# Side-chain edits in a minibinder against a Rhodospirillales thioesterase domain-containing protein

The starting design was a helical minibinder of 79 residues, modelled against a thioesterase domain-containing protein from Rhodospirillales. All structures here were computed, and the binding outcomes are predictions drawn from them rather than measurements.

Target sequence: MTLVTPPGEAALDDAVLAAEDLAQRVGSALMERDRVGRSLGIALAGIGPGWASMEMTVRDDMINGHDICHGAYLFALADTACAYAGNSRNINTLSQGVSLAFVAPALKGERLSAEARECVTAGRSSYYDVCITRPNGDVVAILRGHCRTVGGAVLGAEDAFAKT

Starting binder sequence: HEKTEDERDYEILAAKIKEFLEEHPDAPERLREQLEAVMEDEDLSPQEKVQLLMAVLYQYGEDMGEDVRDFLEEVQEAA

Here is the predicted structure of the unmutated complex.
């Protein structure tokens, strides 16, 4: 037996789908603009309202003097995930501060995943938790991000209407 | 009871949307239905309402021509 959606719930469901689609459009636009992410091979694995998942494979040229992934690259991955999540609702948002902890080393060849999720939003401030994991689920690093809206839209007016 | 920033933001946006719908009686019925469903929902927070209303306006701004796009830009600048 399938559930019947009342008419008011159908319109609300459509509004929720609009928010999910908007996040996808923001993610695509940021990927096109994001030169650092492209240079590091950071890929967008998923995005929705208030969250994003990014992936990066540890390259040989990311290895530090201790034969593990340099923390700068783990930061770049986590901060990128935070930025995508923070902008996912199409309101220009910039990082105000971060706290990062390295939990375990990442090794050459490992494919890392950074998942950012909104913890709380209050006015113009929003806070994100980011967890970097390897494929077996082990945590490599964690980041708490503080983001703040700076006004305007991530998507341009021409992009919003010309490329539908 | 003092209003939160989120409550004030929602009330401002809701008032602008109601005025927009009165000024554009030819707006698509589905646009009106979605906006009203969000505004009338008792389980959504003011912040959630603002987020969904903005997403709906953006979606219809792509399809509905200059008036909806101009309204969306005005609202985004106010945020």
């Amino acid at each position: 037996m399938t559930l019947v959606t009342p008419p008011g719930e159908a319109a609300l469901d459509d509004a929720v789908l609009a928010a999910e689609d908007l996040a996808q459009r923001v993610g695509s636009a940021l990927m096109e603009r994001d030169r650092v992410g492209r240079s590091l091979g950071i890929a967008l694995a998923g995005i929705g309202p208030g969250w994003a998942s990014m992936e990066m494979t540890v390259r040989d040229d990311m290895i530090n003097g201790h034969d593990i992934c340099h923390g700068a690259y783990l930061f770049a991955l986590a901060d990128t995930a935070c930025a995508y999540a923070g902008n996912s609702r199409n309101i220009n948002t910039l990082s105000q501060g971060v706290s990062l902890a390295f939990v375990a080393p990442a090794l050459k060849g490992e494919r890392l995943s950074a998942e950012a999720r909104e913890c709380v939003t209050a006015g113009r401030s929003s806070y994100y938790d980011v967890c970097i994991t390897r494929p077996n689920g082990d945590v490599v690093a964690i980041l708490r991000g503080h983001c703040r809206t700076v006004g305007g839209a991530v998507l341009g007016a021409e992009d919003a209407f010309a490329k539908t | 009871h003092e209003k939160t920033e989120d409550e004030r933001d929602y009330e401002i946006l809701a008032a602008k949307i109601k005025e927009f719908l009165e000024e554009h009686p030819d707006a698509p019925e589905r646009l009106r239905e979605q906006l009203e469903a969000v505004m009338e929902d008792e389980d959504l927070s003011p912040q959630e309402k603002v987020q969904l209303l903005m997403a709906v306006l953006y979606q219809y701004g792509e399809d509905m021509g200059e008036d909806v796009r101009d309204f969306l830009e005005e609202v985004q600048e106010a945020a």

Binder helices 2 and 3 lay along an alanine-rich helical stretch of the target. From helix 2, Arg30 formed a salt bridge with target Asp14, Ala37 rested on Ala11, and Gln34 touched both while hydrogen bonding to the Ala15 backbone. From helix 3, Leu52, Ala55, Val56 and Gln59 covered target Ala15, Val16, Ala18 and Ala19, and Tyr58 lay against Leu22 and Leu155. Around the edges, binder Gln47 met Thr121, Gln51 hydrogen bonded to Arg89, Glu62 paired with Arg25, and Gln76 of helix 4 reached Ala153.

## The target helix around Asp14 and Ala18

The mutant Arg30His/Gln34Glu/Gln59Glu/Glu62Leu was predicted to bind far worse than the starting design. It could not be placed reliably on the target, so only the old contacts offered clues. The edits removed the side chains that paired with target Asp14 and Arg25, and added negative charge near Asp14, where repulsion was plausible. No single edit could be blamed.

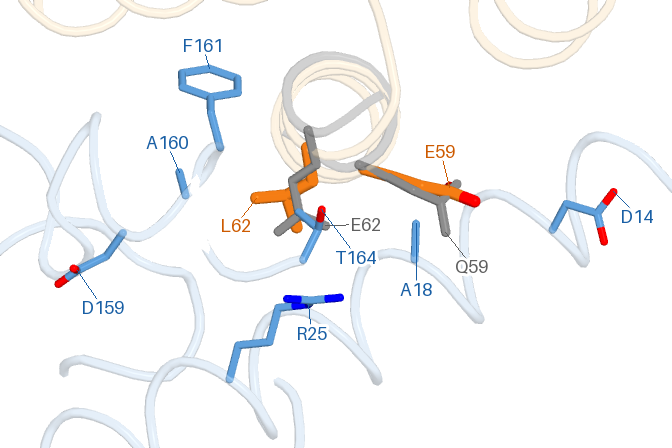
Gln59Glu and Glu62Leu are laid onto the earlier pose near target Asp14, Ala18, Arg25 and Phe161, with old side chains gray, new ones orange and target residues blue. Throughout, dashed lines are the polar contacts of just the one model drawn; a bond that most other predictions lack is treated as absent in the text.

For Asp6Ser/Ala37Lys/Ala55Gly/Glu73Gln, the predicted effect was strongly negative, and the pose was uncertain. Binder Asp6 and Glu73 had contributed little contact, which directed suspicion to the alanines. Lysine may have been too long for the space against target Ala11, while glycine gave up the methyl group facing Ala18 and Ala19 and may have loosened helix 3.

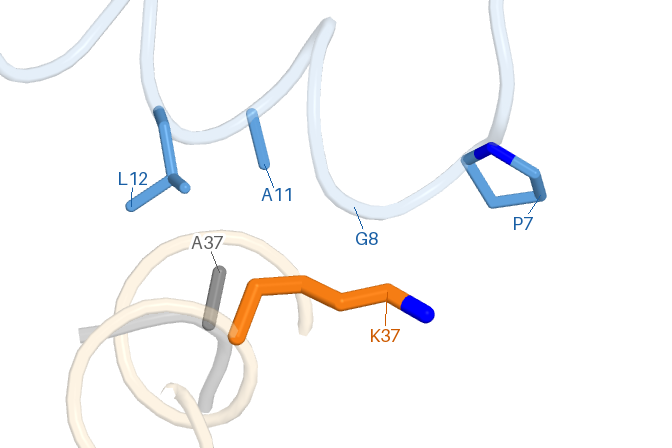
Ala37Lys is shown beside target Pro7, Gly8, Ala11 and Leu12.

Asp6Tyr/Arg30Ile/Ala55Met/Glu73Gln was also predicted to diminish binding greatly, with no dependable model of the complex. Isoleucine could not replace the salt bridge to target Asp14. Methionine may have crowded Ala18 and Ala19, since a position that brings two helices close together usually has little spare room.

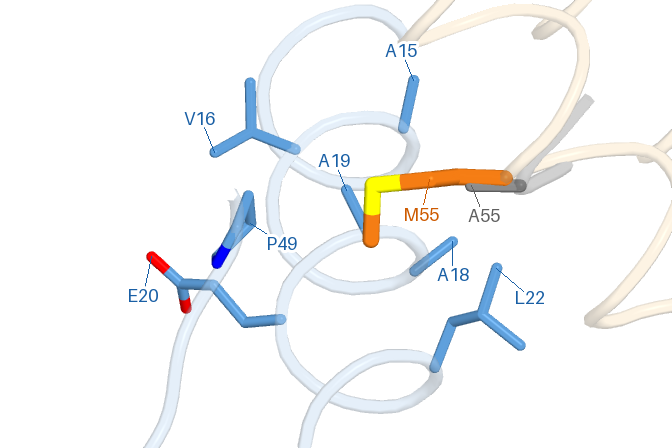
Ala55Met is laid onto the earlier pose among target Ala15, Ala18, Ala19 and Leu22.

The double mutant Arg30Phe/Arg69Asn was predicted to bind far more weakly, and its position on the target was unresolved. Binder Arg69, in helix 4, had made no lasting contact. The likelier cause was therefore the exchange of a positive partner for an uncharged ring beside target Asp14.

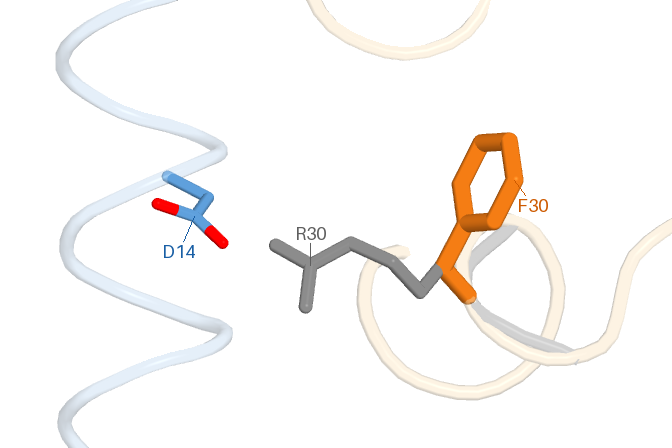
Arg30Phe is laid onto the earlier pose next to target Asp14.

Glu5Arg/Arg30Tyr/Glu33Gly/Gln47Ala was predicted to be highly deleterious. Again no trustworthy pose emerged. Binder Glu5 and Glu33 had only grazed the target, but the mutant also lacked the charge facing Asp14 and most of the side chain that had reached Thr121. Glycine may additionally have destabilized helix 2.

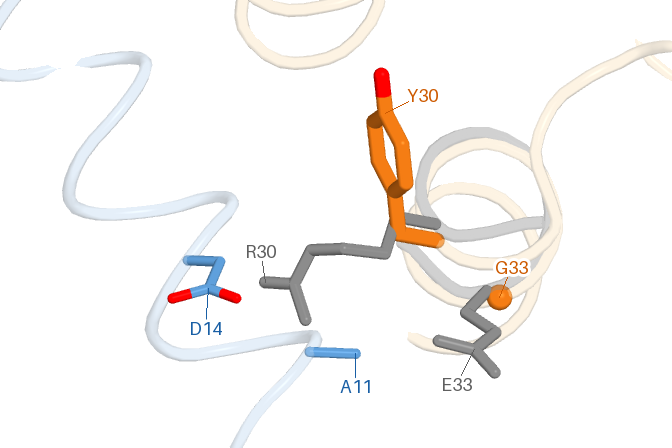
Arg30Tyr and Glu33Gly are laid onto the earlier pose by target Ala11 and Asp14.

## The edges at Arg25 and Arg89

On its own, Glu62Pro was predicted to be neutral. Proline gave up the salt bridge with target Arg25 and settled against Phe161, while binder Tyr58 lost contact with Leu155. Either the salt bridge was worth little or the new nonpolar contact compensated. The edit was not kept.

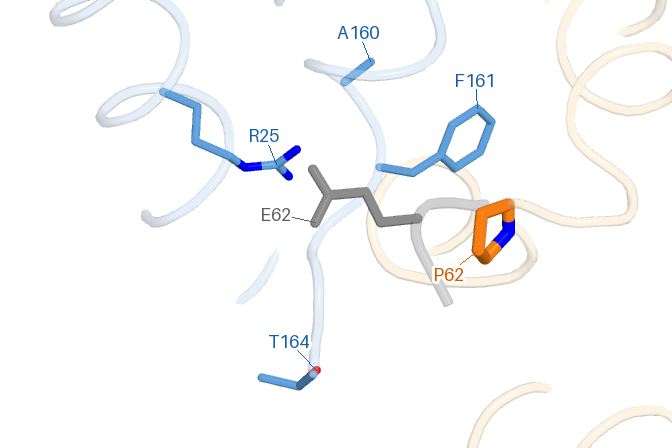
Glu62Pro is shown with target Arg25, Ala160 and Phe161.

Glu5Asn/Leu44Asp/Gln51Glu/Gln76Ile was predicted to bind much worse, and could not be docked with confidence. Glu51 might have been expected to pair with target Arg89, but any such benefit did not rescue the combination. Asp44 put a charge in a binder loop near the hydrophobic target Leu12, and Ile76 changed the side chain facing Ala153. The starting design remained the best design so far.

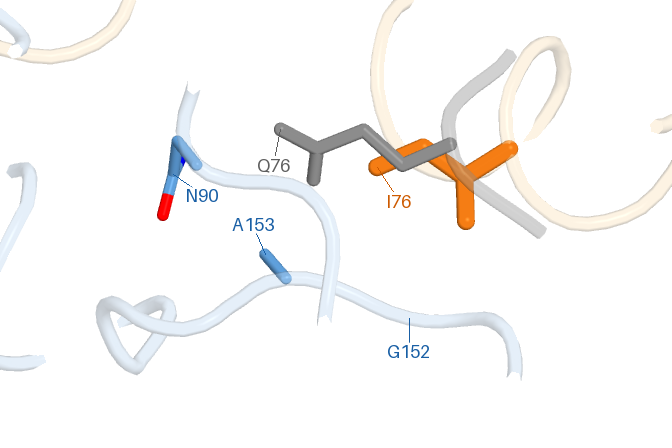
Gln76Ile is laid onto the earlier pose near target Asn90, Gly152 and Ala153.

## The patches at Ala11 and Ala153

Gln34Val/Gln59Lys was predicted to boost binding greatly. Valine gave up glutamine's backbone hydrogen bond and its contact with target Asp14, and instead sat against Ala11 and Ala15, a sensible match of small nonpolar groups. Lys59 kept the contact with Ala18 and brought positive charge to a helix bearing Asp14 and Asp21. Binder Leu52 also shifted from Val16 to Ala15. The two edits could not be credited separately, and both were carried forward in the new best design so far.

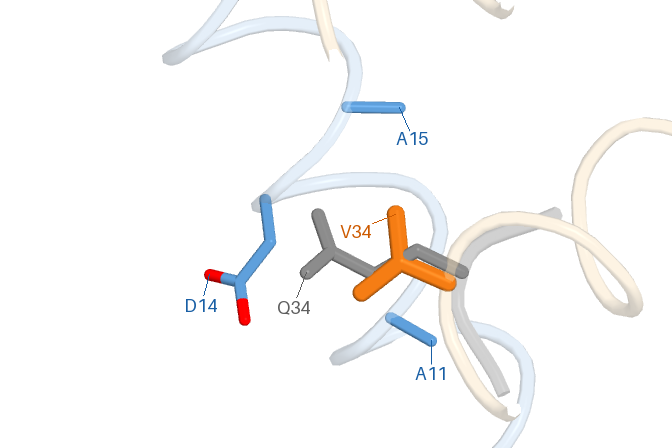
Gln34Val is shown against target Ala11, Asp14 and Ala15.

Gln76Met was predicted to leave binding about the same and was set aside. Glutamine had by now only brushed the target region from Ala153 to Ala157, along with Asn90, and methionine merely skimmed Ala153. Salt bridges from binder Glu5 and Asp9 to target Arg124 disappeared without evident cost.

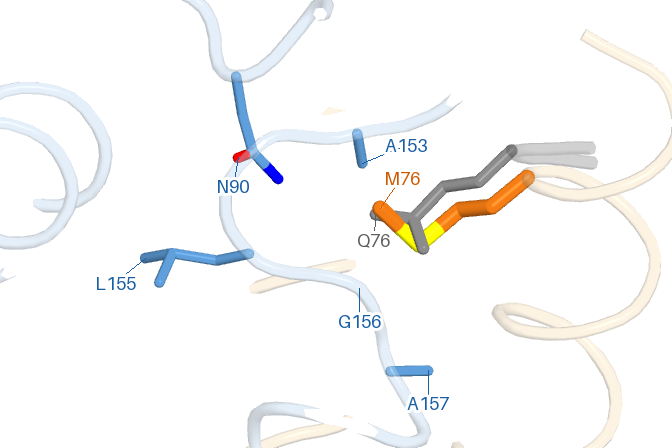
Gln76Met is shown near target Asn90, Ala153, Leu155 and Ala157.

The predicted effect of Glu33Ile was likewise neutral, and it was not retained. Both side chains only just reached target Ala11, so the added hydrophobicity probably had little to cover. Elsewhere, binder Ala37 left Ala11, Asp6 hydrogen bonded to the Gly123 backbone, and Glu62 met Ala160.

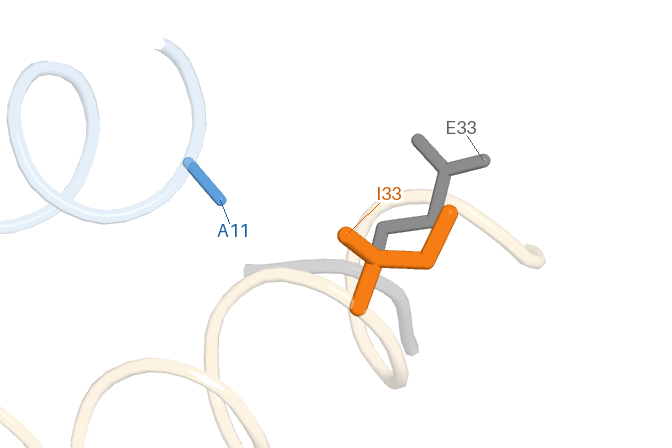
Glu33Ile is shown beside target Ala11.

## The strand at Thr121

The single edit Gln47Arg was predicted to be beneficial relative to the best design so far. Arginine lay against target Thr121 just as glutamine had, so the contacts did not explain the gain. Its greater reach and positive charge may have suited the neighbourhood of Glu118, although no salt bridge was seen. Arg47 was carried forward.

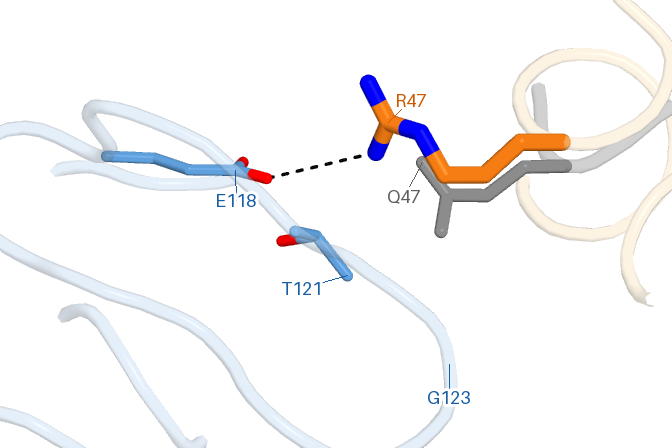
Gln47Arg is shown with target Glu118, Thr121 and Gly123.

His24Asn/Asp43Ser/Arg47Lys/Leu72Phe was predicted to bind more weakly than that design and was dropped. The loop positions 24 and 43 stayed clear of the target, and Lys47 preserved the contact with Thr121. Binder Phe72 and Arg69 now reached target Phe161, and Tyr58 reached Ala160, but Glu62 parted from Arg25. Added contacts thus did not guarantee a gain. Lysine may have been an imperfect substitute for arginine, though this mutant did not isolate it.

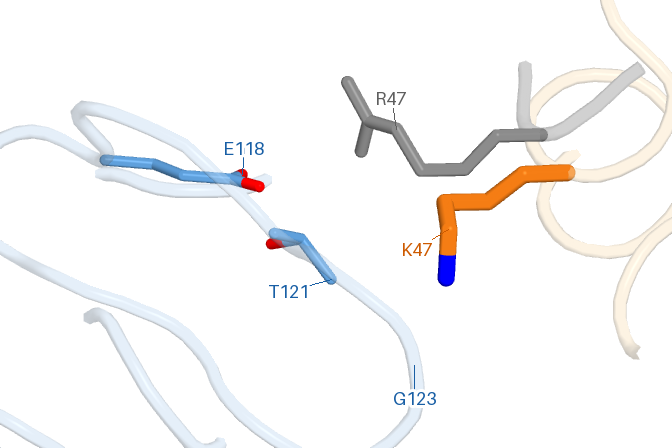
Arg47Lys is shown with target Glu118, Thr121 and Gly123.

## Leu12, Arg89 and Asp14

Asp41Thr was predicted to make little difference. In the loop before helix 3, threonine made fuller contact with target Leu12 than aspartate had. Binder Tyr58, Tyr60 and Glu62 gained contacts with Ala160, Asp14 and Phe161, respectively, while Ala37 lost Ala11. The best design so far was unchanged.

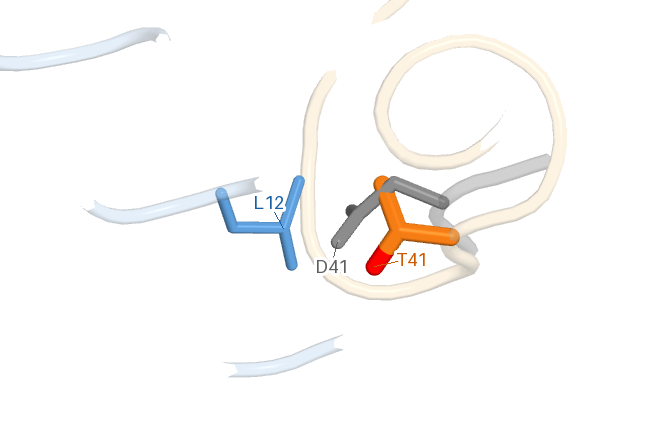
Asp41Thr is shown next to target Leu12.

Asp41Thr/Gln51His/Val56Thr/Ala79Gln was predicted to bind more tightly. Thr41 again met target Leu12. His51 traded the hydrogen bond to Arg89 for a ring lying against both Pro49 and Arg89. Thr56 touched Ala15 and Ala18 only lightly, and the terminal Gln79 made no sustained contact. Elsewhere, binder Val34 reached Asp14, Ala37 moved from Ala11 to Leu12, and Arg47 hydrogen bonded to the Gly123 backbone, while Arg30 left Ala11 and the Glu62 salt bridge was lost. Because Thr41 alone had been neutral, His51 was a plausible but unproven source of the gain. All four edits entered the best design so far.

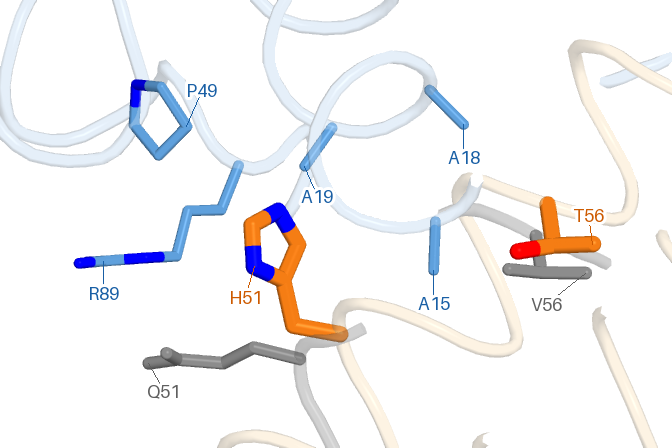
Gln51His and Val56Thr are shown with target Ala15, Ala18, Ala19, Pro49 and Arg89.

Glu5Gln/Arg30Asp was predicted to diminish binding and was rejected. Position 5 was away from the target before and after, whereas Asp30 lost the salt bridge and no longer engaged target Asp14, probably because like charges repel. Binder Val34 also left Asp14, His51 left Pro49, and Tyr58 lost a backbone hydrogen bond to Arg25. The return of the Glu62–Arg25 pair, a His51 hydrogen bond to Arg89 and Leu52's contact with Val16 did not compensate.

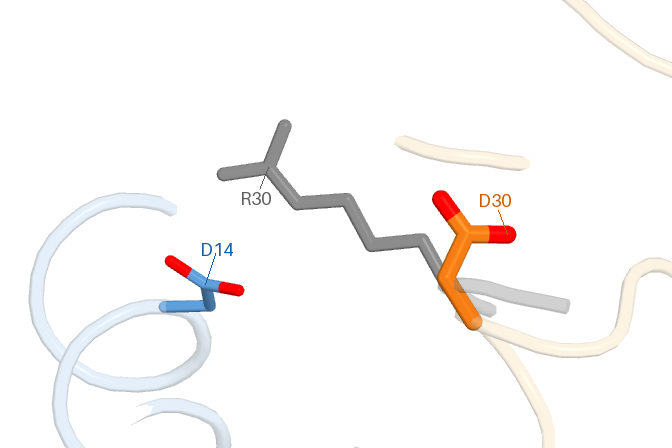
Arg30Asp is shown with target Asp14.

## The interface as a whole

The best design overall carried Gln34Val/Asp41Thr/Gln47Arg/Gln51His/Val56Thr/Gln59Lys/Ala79Gln. It was predicted to bind far better than the starting design, with a confidently modelled interface.

Final binder sequence: HEKTEDERDYEILAAKIKEFLEEHPDAPERLREVLEAVMETEDLSPREKVHLLMATLYKYGEDMGEDVRDFLEEVQEAQ

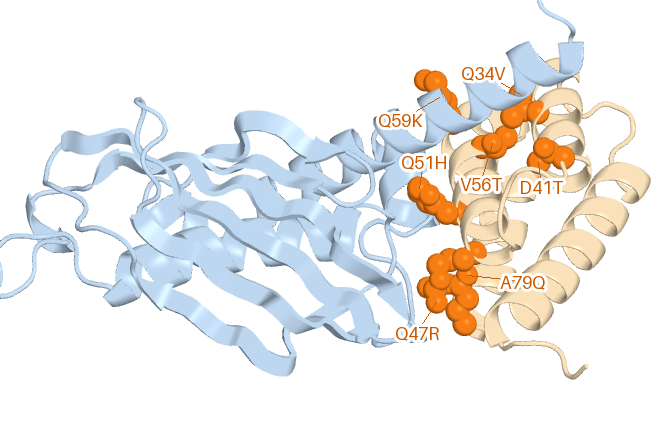
The final complex is shown with the target pale blue, the binder pale orange and the side chains that differ from the start as orange spheres.

The predictions favored compact, nonpolar binder residues along the target's alanine-rich helix: Val34 over Ala11 and Ala15, Ala37 at Leu12, and Ala55 over Ala18, Ala19 and Leu22. Positive side chains appeared to suit the acidic residues alongside, with Arg30 pairing with Asp14 and Lys59 lying against Ala18 and Asp21. Every mutant that replaced Arg30 fared worse, although each carried other edits.

Beyond that helix, the predictions favored arginine at position 47 by target Thr121, the only gain traced to a single edit, and less certainly histidine at 51 against Pro49 and Arg89. Binder Tyr58 spanned Leu22, Leu155 and Ala160 and hydrogen bonded to Asn90, but was never varied. The salt bridge to Arg25 appeared dispensable, and extra hydrophobicity at positions 33 and 76 brought no predicted benefit. On the evidence of the combined mutants, the features to avoid were acidic residues facing Asp14, long side chains at 37 or 55, and glycine in the contacting helices.